Student: What is the target, and where does the binder sit on it?

Tutor: It is a protein from Actinomycetes that contains a group II intron maturase-specific domain. The site runs from a group of strands across a helical face rich in aromatic and basic side chains.

Student: Here is the target sequence: MARDITHIDEGLDFLGWRIQRHRKRGTRQYHIYTYPSKKAVLAVQRKLKTIRRAVEPNQPLDDLLRRVNATTRGWCGYFRPGASSATFAYLNHYLWQTVWRWLRRKHRKATWKQLRHRYCGGGWWPAGEHRDLIDLEKIGTSRYRYRGANIPTPWPDKDEENRAA

And here is the starting design, a 79-residue minibinder with two helices: DEREEEIELFVDNVVEDPQLMLERLIDEMMDEPVEMMKRYDDPEEVEEFASEGRSRVRAAVARHLRRLRRRLLRELRAQ

The two are predicted to dock like this:
């Protein structure tokens, strides 16, 4: 039995995607655009917060990085097919804040400048002994070609693990 | 012409939706860290963090939305 579907002109969420449609003026032809929904973004932020709270301050930074990198790599892999790069840039900063707040808890008396020198080499991007914090802006999005009424699939394609070329 | 105007209106509208969503999320993102920093950090560092944080995120998001706009215009004009 078919379910009622909200008019896509108003936008709708499907499997973590926000789907936007516009009718071409004077025709019945539609243009479809997808990007990560607000609910999907808030959900990954909640996961990151849970990880930050679960990794104890006496653990090395690498333990935190391993978990946050895996979580965000999977999330961004799912959303690479869409128009997602601005959302990835936003999450990049949130991820940085997540790690910084954990480092602050680990070293309560250190200033942010001292933490920057110790963990970021004087730059801004944290690294542990074995791995760097993932940079979500470098993941890239899959090639997206708009084709009128075609609706992009929300599932990742085979080449999402490849770098955007 | 009418086709060019339709392409520009579509691209502008498509970029506007994620822009509005992300602007709201940027504002919400900064409230919680600022409140937590007040418990542990000097007020001067809290103010610096809040100002720098919003500015950095907005600039990064805007940069990517401009890139998206240019890409969409290029692809649709080529059709």
């Amino acid at each position: 039995m078919a379910r009622d579907i909200t008019h896509i002109d108003e936008g709708l969420d499907f499997l973590g995607w926000r789907i936007q449609r516009h009718r071409k003026r004077g025709t019945r032809q539609y243009h479809i655009y997808t990007y990560p929904s607000k609910k999907a973004v808030l959900a990954v932020q909640r996961k990151l917060k849970t990880i930050r709270r679960a990794v104890e301050p006496n653990q090395p930074l690498d333990d935190l990085l391993r978990r946050v990198n895996a979580t965000t790599r999977g999330w961004c892999g799912y959303f690479r097919p869409g128009a997602s790069s601005a959302t990835f840039a936003y999450l990049n900063h949130y991820l940085w804040q997540t790690v910084w707040r954990w480092l602050r808890r680990k070293h309560r008396k250190a200033t942010w400048k001292q933490l920057r020198h110790r963990y970021c080499g004087g730059g801004w991007w944290p690294a542990g002994e074995h791995r760097d914090l993932i940079d979500l802006e470098k993941i890239g999005t899959s090639r997206y070609r708009y084709r009128g009424a075609n609706i992009p699939t929300p599932w990742p394609d085979k080449d999402e693990e490849n770098r955007a070329a | 012409d009418e086709r060019e105007e339709e392409i520009e209106l579509f691209v502008d509208n498509v970029v506007e939706d994620p822009q509005l969503m992300l602007e709201r999320l940027i504002d919400e993102m900064m409230d919680e860290p600022v409140e937590m920093m007040k418990r542990y950090d000097d007020p001067e560092e809290v103010e610096e963090f809040a100002s720098e944080g919003r500015s950095r995120v907005r600039a990064a998001v805007a940069r990517h939305l401009r890139r998206l706009r240019r890409r969409l215009l290029r692809e649709l004009r080529a059709q």

How do we know what a swap does?

Tutor: All the structures and effects are computed, and none is measured experimentally. Each mutant is compared with the parent, meaning the best design so far, and swaps always refer to binder residues.

Student: What does R56F+R71E do?

Tutor: Predicted affinity falls sharply. In the parent's second helix, R56 rests against the target's W124, while R71 only grazes the target around R143. The mutant has no reliable placement, so its contacts cannot be read, and the two swaps cannot be judged separately.

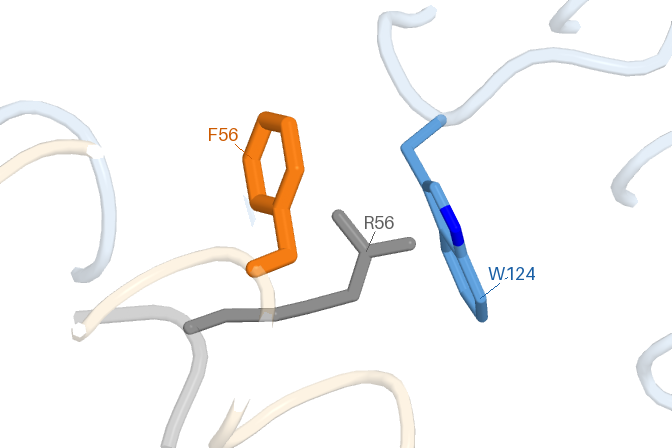
R56F beside target W124, with the old side chain gray, the new one orange and target residues blue, as in all the close-ups. Here and below, any dashes link polar atoms that lie close in one sampled model; the description keeps to bonds found in a majority of the models.

Student: What about A60N, in the same helix?

Tutor: That is a large predicted loss. The alanine makes only faint contact with the target's A89 and E137, and with asparagine the complex becomes uncertain. A short amide may fit poorly there, but the contacts don't establish a cause.

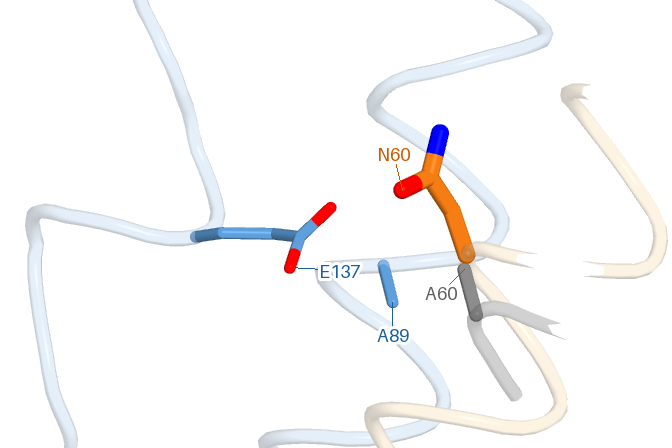
A60N with target A89 and E137.

Student: And A60V?

Tutor: It is expected to hurt badly, again leaving no dependable binding arrangement. Valine branches close to the backbone and suits a helix less well than alanine, which might matter so near the target's A89.

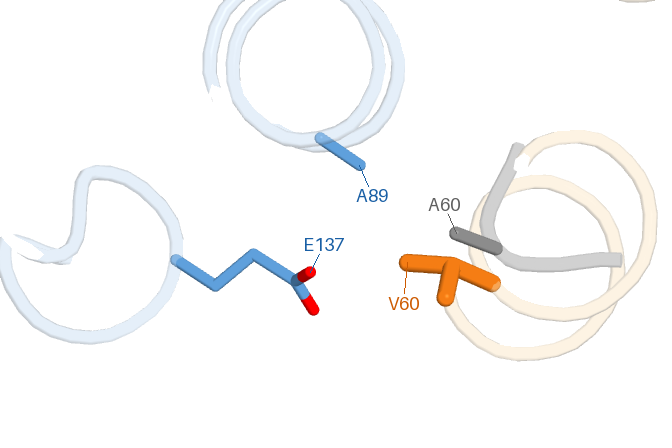
A60V with target A89 and E137.

Student: How does D41S+F49V fare?

Tutor: The predicted effect is strongly negative. D41, in the binder's loop, forms a salt bridge with the target's R104, and F49, in the second helix, lies against target W96 and W100. The mutant cannot be placed with confidence. Losing the charge or the aromatic ring could each be costly, but here they go together.

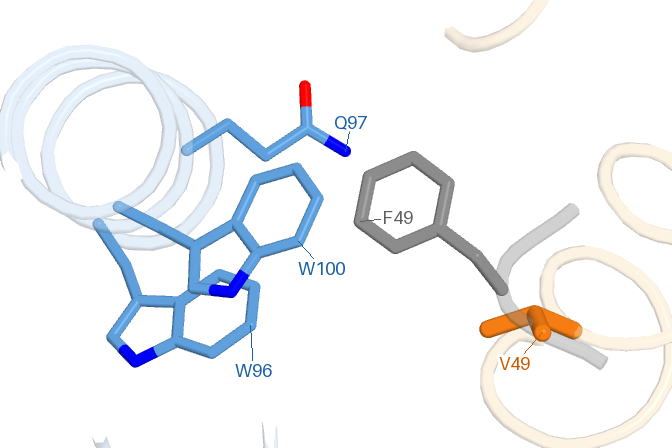
F49V with target W96, Q97 and W100.

Student: What happens with R56I?

Tutor: Predicted affinity falls, and the binder's position becomes doubtful. Arginine can lay its long chain and charged tip along a ring such as the target's W124. Isoleucine is shorter and uncharged, so it may be unable to replace that contact.

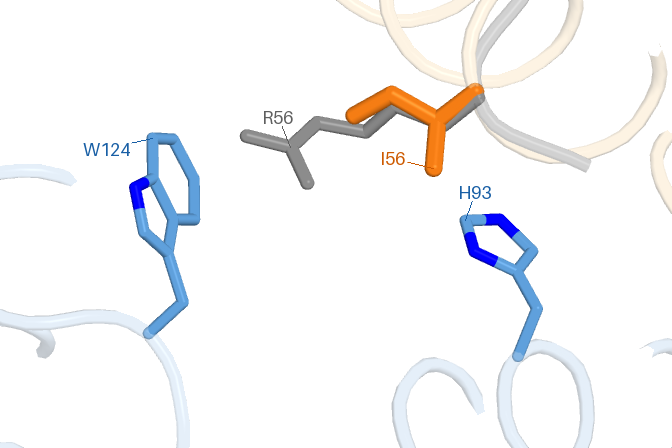
R56I with target H93 and W124.

Student: And E28H, in the first helix?

Tutor: It brings a large predicted loss, with no trustworthy model of the complex. E28 has no consistent contact with the target, so the contacts leave this unexplained.

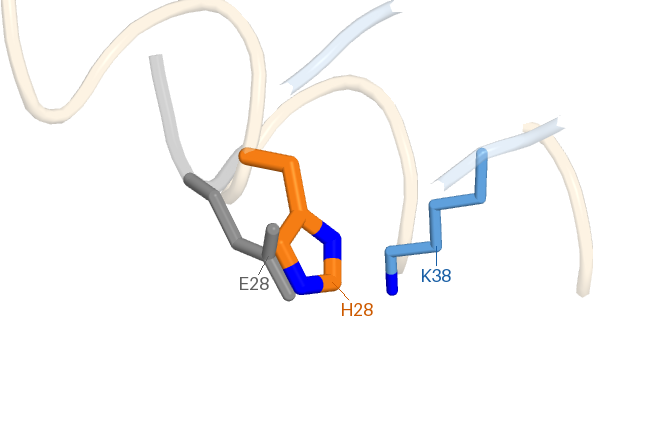
E28H near target K38.

Student: What about M36D+A60E?

Tutor: Predicted affinity rises, and this mutant becomes the parent. In the first helix, M36 only brushes the target's R101, and D36 lightly touches both R101 and R105, putting an acid near two positive charges. E60 reaches further than alanine, lying against the target's H93 and hydrogen-bonding to it, though it also approaches the like charge of target E137.

Elsewhere, binder V14 loses contact with target Y33, and binder M29 with target Y94. Either swap could account for the gain, and both are carried forward.

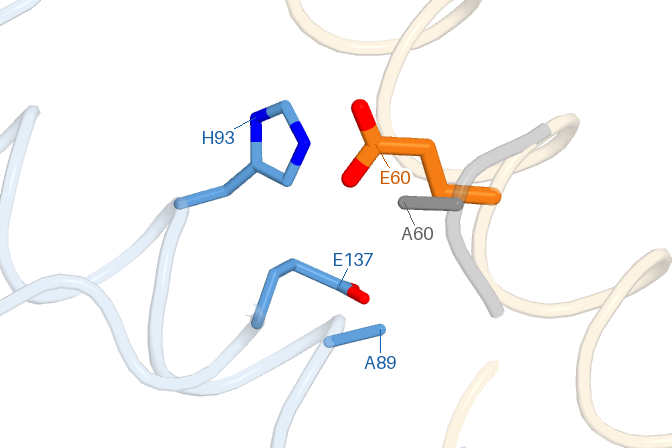
A60E with target A89, H93 and E137.

Student: What does E45P do?

Tutor: It is expected to hurt a great deal. E45, early in the second helix, hardly meets the target's W112, yet the mutant finds no convincing placement. Proline restricts the backbone and lacks an amide hydrogen, so it may distort this part of the binder.

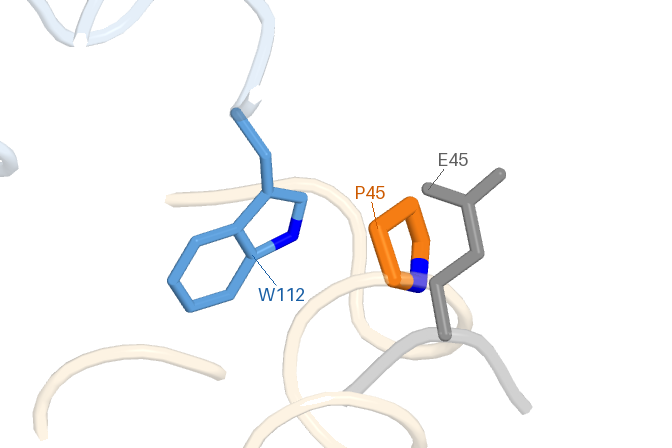
E45P beside target W112.

Student: And L22A?

Tutor: Predicted affinity falls steeply. L22, in the first helix, nestles against the target's A86, T87 and Y90. Alanine's methyl group probably leaves much of that space empty, which could explain why the binder no longer settles reliably on the site.

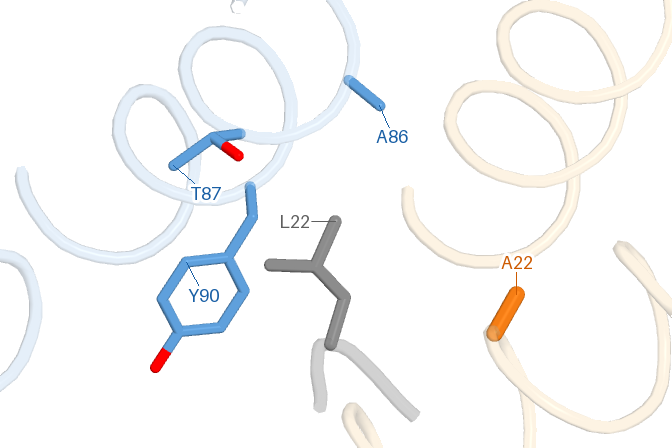
L22A with target A86, T87 and Y90.

Student: What about P18I, a turn earlier?

Tutor: That gives a large predicted gain, and the mutant becomes the parent. Both proline and isoleucine lie against the target's Y35. Isoleucine may cover the ring better, and removing a proline may let the first helix take a more regular shape.

Further along, binder M29 gains contact with target Y90 and Q97. Meanwhile binder F49 leaves target W124, and binder E60 loses its hydrogen bond to target H93. The effect seems to spread well beyond the swapped residue.

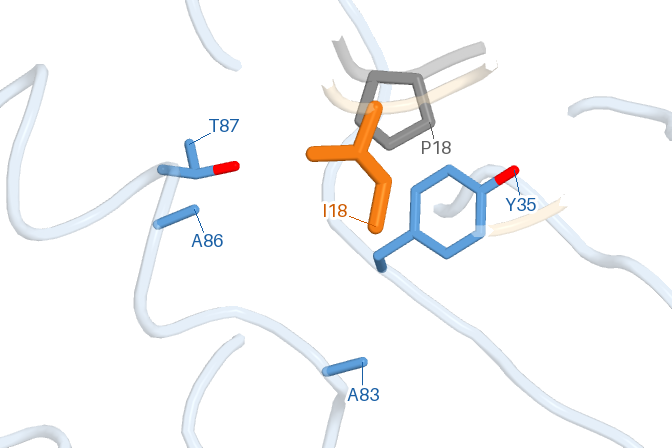
P18I with target Y35, A83, A86 and T87.

Student: How does D17I fare, right next door?

Tutor: Its predicted effect is strongly negative, and the modelled complex becomes unreliable. D17 makes a salt bridge with the target's R18 and both touches and hydrogen-bonds to target Y35. Isoleucine can make neither polar interaction, so this position probably needs more than hydrophobic surface.

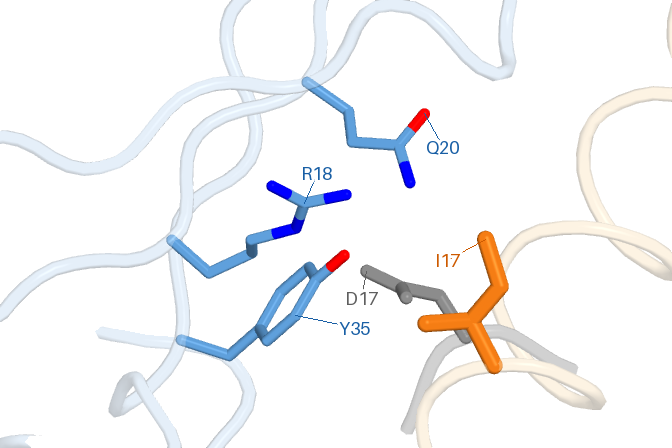
D17I with target R18, Q20 and Y35.

Student: And D36Q?

Tutor: Predicted affinity falls a long way. In the current parent, D36 forms a salt bridge with the target's R101, whereas the neutral glutamine holds no lasting contact. The binder shifts, and its M29 comes away from target H93. This suggests that the negative charge helps locate the first helix.

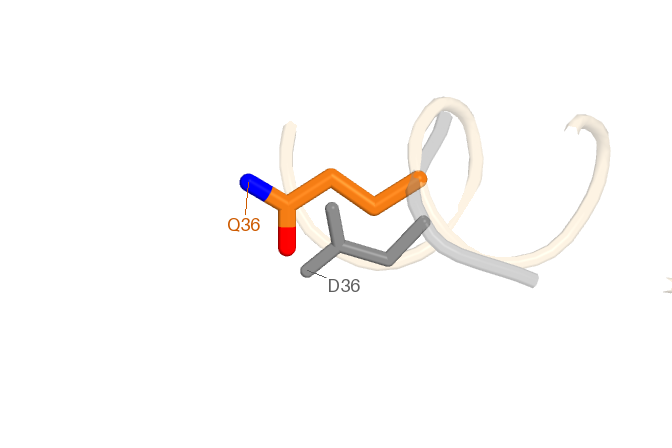
D36Q, with no target residue near enough to be drawn.

Student: What happens with E60R?

Tutor: A large predicted loss follows. E60 rests on the target's A89, close to target E137, so a positive charge might look attractive. But arginine finds no stable partner and the binder moves, with its L25 leaving target V41 and its M29 leaving target Y90 and Q97. Arginine may be too large here, or a poor partner for target H93.

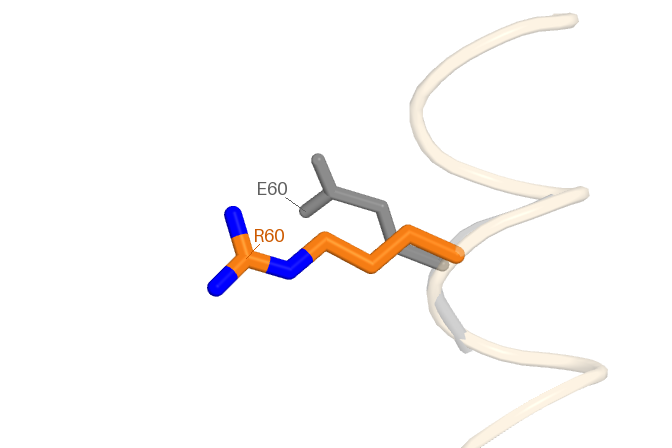
E60R, with no target residue near enough to be drawn.

Student: What about P33F?

Tutor: It is expected to help, and this mutant becomes the parent. The first-helix proline touches only the target's R101, while phenylalanine reaches target W96, Q97, W100, R101 and W112. Its ring plausibly fills space among the tryptophans, and the helix also sheds a proline.

Nearby, binder D36 and M37 gain packing against target R101, and M37 against target R104. Binder E32 loses a salt bridge to target K49, and binder V57 loses contact with target Y90.

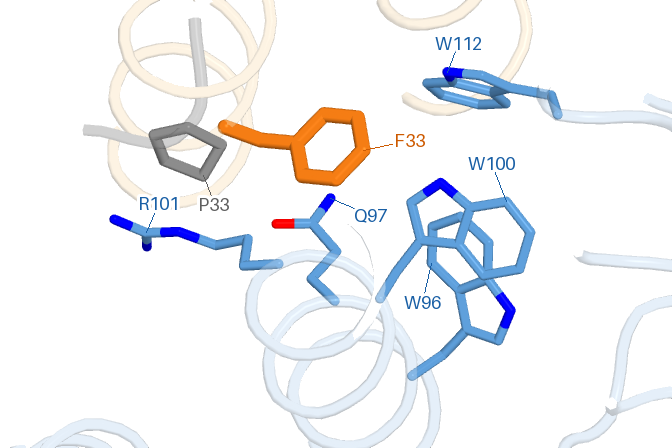
P33F with target W96, Q97, W100, R101 and W112.

Student: And Y40E, at the end of that helix?

Tutor: Predicted affinity is about the same, so the parent stays. Tyrosine lies against the target's R104, R105 and R108, and glutamate trades that packing for a salt bridge with R108. Other contacts come and go, including the loss of binder E32's salt bridge to target R101. The changes appear to balance.

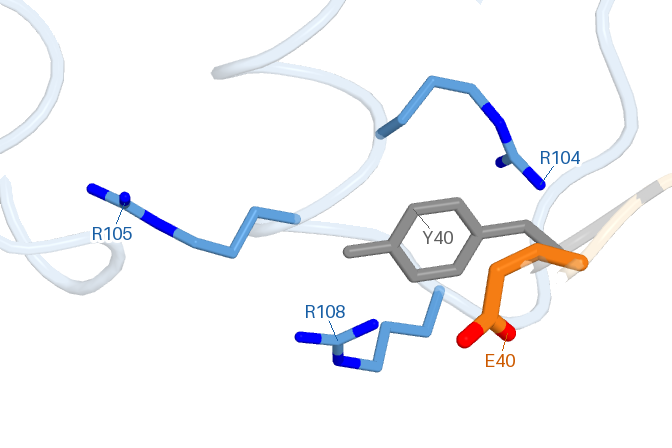
Y40E with target R104, R105 and R108.

Student: What does H64Y do?

Tutor: The predicted effect is neutral, and the swap is not kept. In the second helix, H64 touches the target's S85, A86 and A89 and hydrogen-bonds to S85. Tyrosine keeps the packing and extends it to target E137, but gives up the hydrogen bond. Either ring seems to serve.

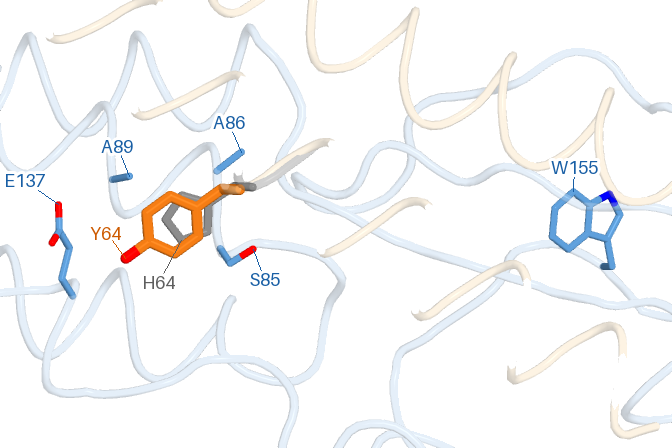
H64Y with target S85, A86, A89, E137 and W155.

Student: How about N13E?

Tutor: There is no clear predicted gain or loss, and the parent is unchanged. N13, in the first helix, contacts the target's I8 and hydrogen-bonds to target Q20, while glutamate only skims both. Those contacts may contribute little, or a new one between binder R56 and target P156 may compensate.

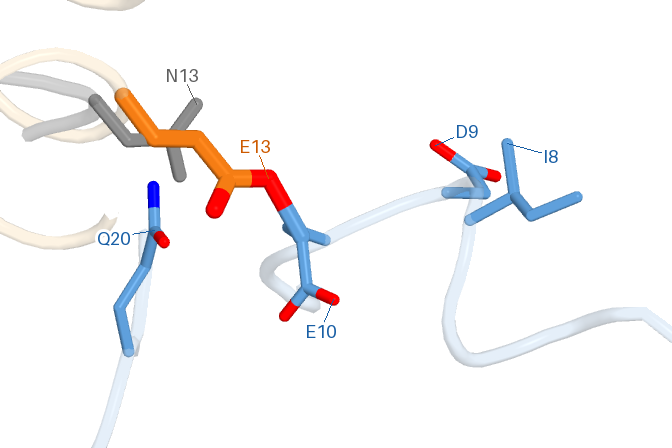
N13E with target I8, D9, E10 and Q20.

Student: And F33P+E60A?

Tutor: Predicted affinity falls sharply. Proline keeps contact with the target's Q97 and R101 but loses all three tryptophans, and binder D36 and M37 stop packing against target R101. Alanine scarcely reaches target A89 and H93, where this parent's E60 packs on the first and hydrogen-bonds to the second. The result fits the earlier gain from F33, but it doesn't isolate either reversal.

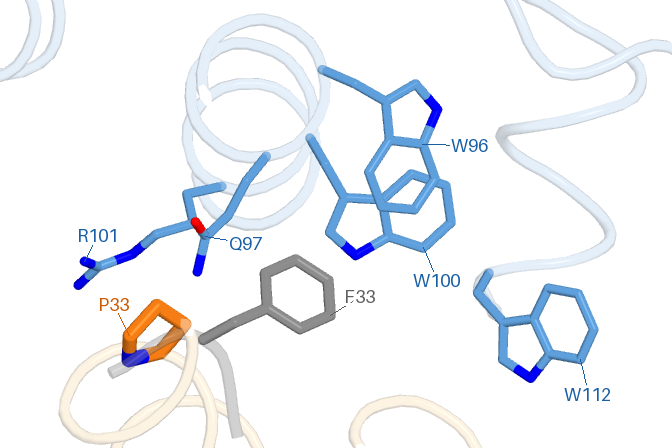
F33P with target W96, Q97, W100, R101 and W112.

Student: Which design is best overall?

Tutor: It is the one carrying P18I+P33F+M36D+A60E. It shows a large predicted gain over the start, and its interface is modelled with confidence.

Its sequence is: DEREEEIELFVDNVVEDIQLMLERLIDEMMDEFVEDMKRYDDPEEVEEFASEGRSRVRAEVARHLRRLRRRLLRELRAQ

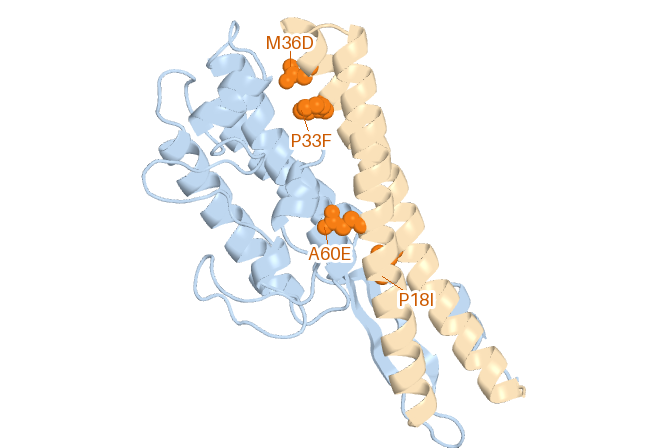
The whole final complex, with the target pale blue, the binder pale orange and the side chains that differ from the start as orange spheres.

Student: So what does this target want from a binder?

Tutor: The predictions favor a first helix with hydrophobic side chains along its face. That means isoleucine at binder position 18 against target Y35, leucine at 22 against target A86, T87 and Y90, and phenylalanine at 33 among target W96, W100 and W112. Binder L25, M29 and F49 add to this packing, though none is swapped alone.

They also favor acids facing the target's arginines, with binder D17 at R18 and D36 at R101. Binder D41 pairs similarly with target R104, but its own contribution is less certain. On the second helix, arginine does better than isoleucine at 56, and glutamate at 60 sits by target H93, although its benefit is never isolated. Binder positions 13, 40 and 64 each tolerate the one alternative tried.

The predictions argue against proline at binder positions 18, 33 and 45, shrinking L22, removing the charge at 17 or 36, and asparagine, valine or arginine at 60. They also disfavor histidine at 28, so even a position with no lasting target contact may not be free to change.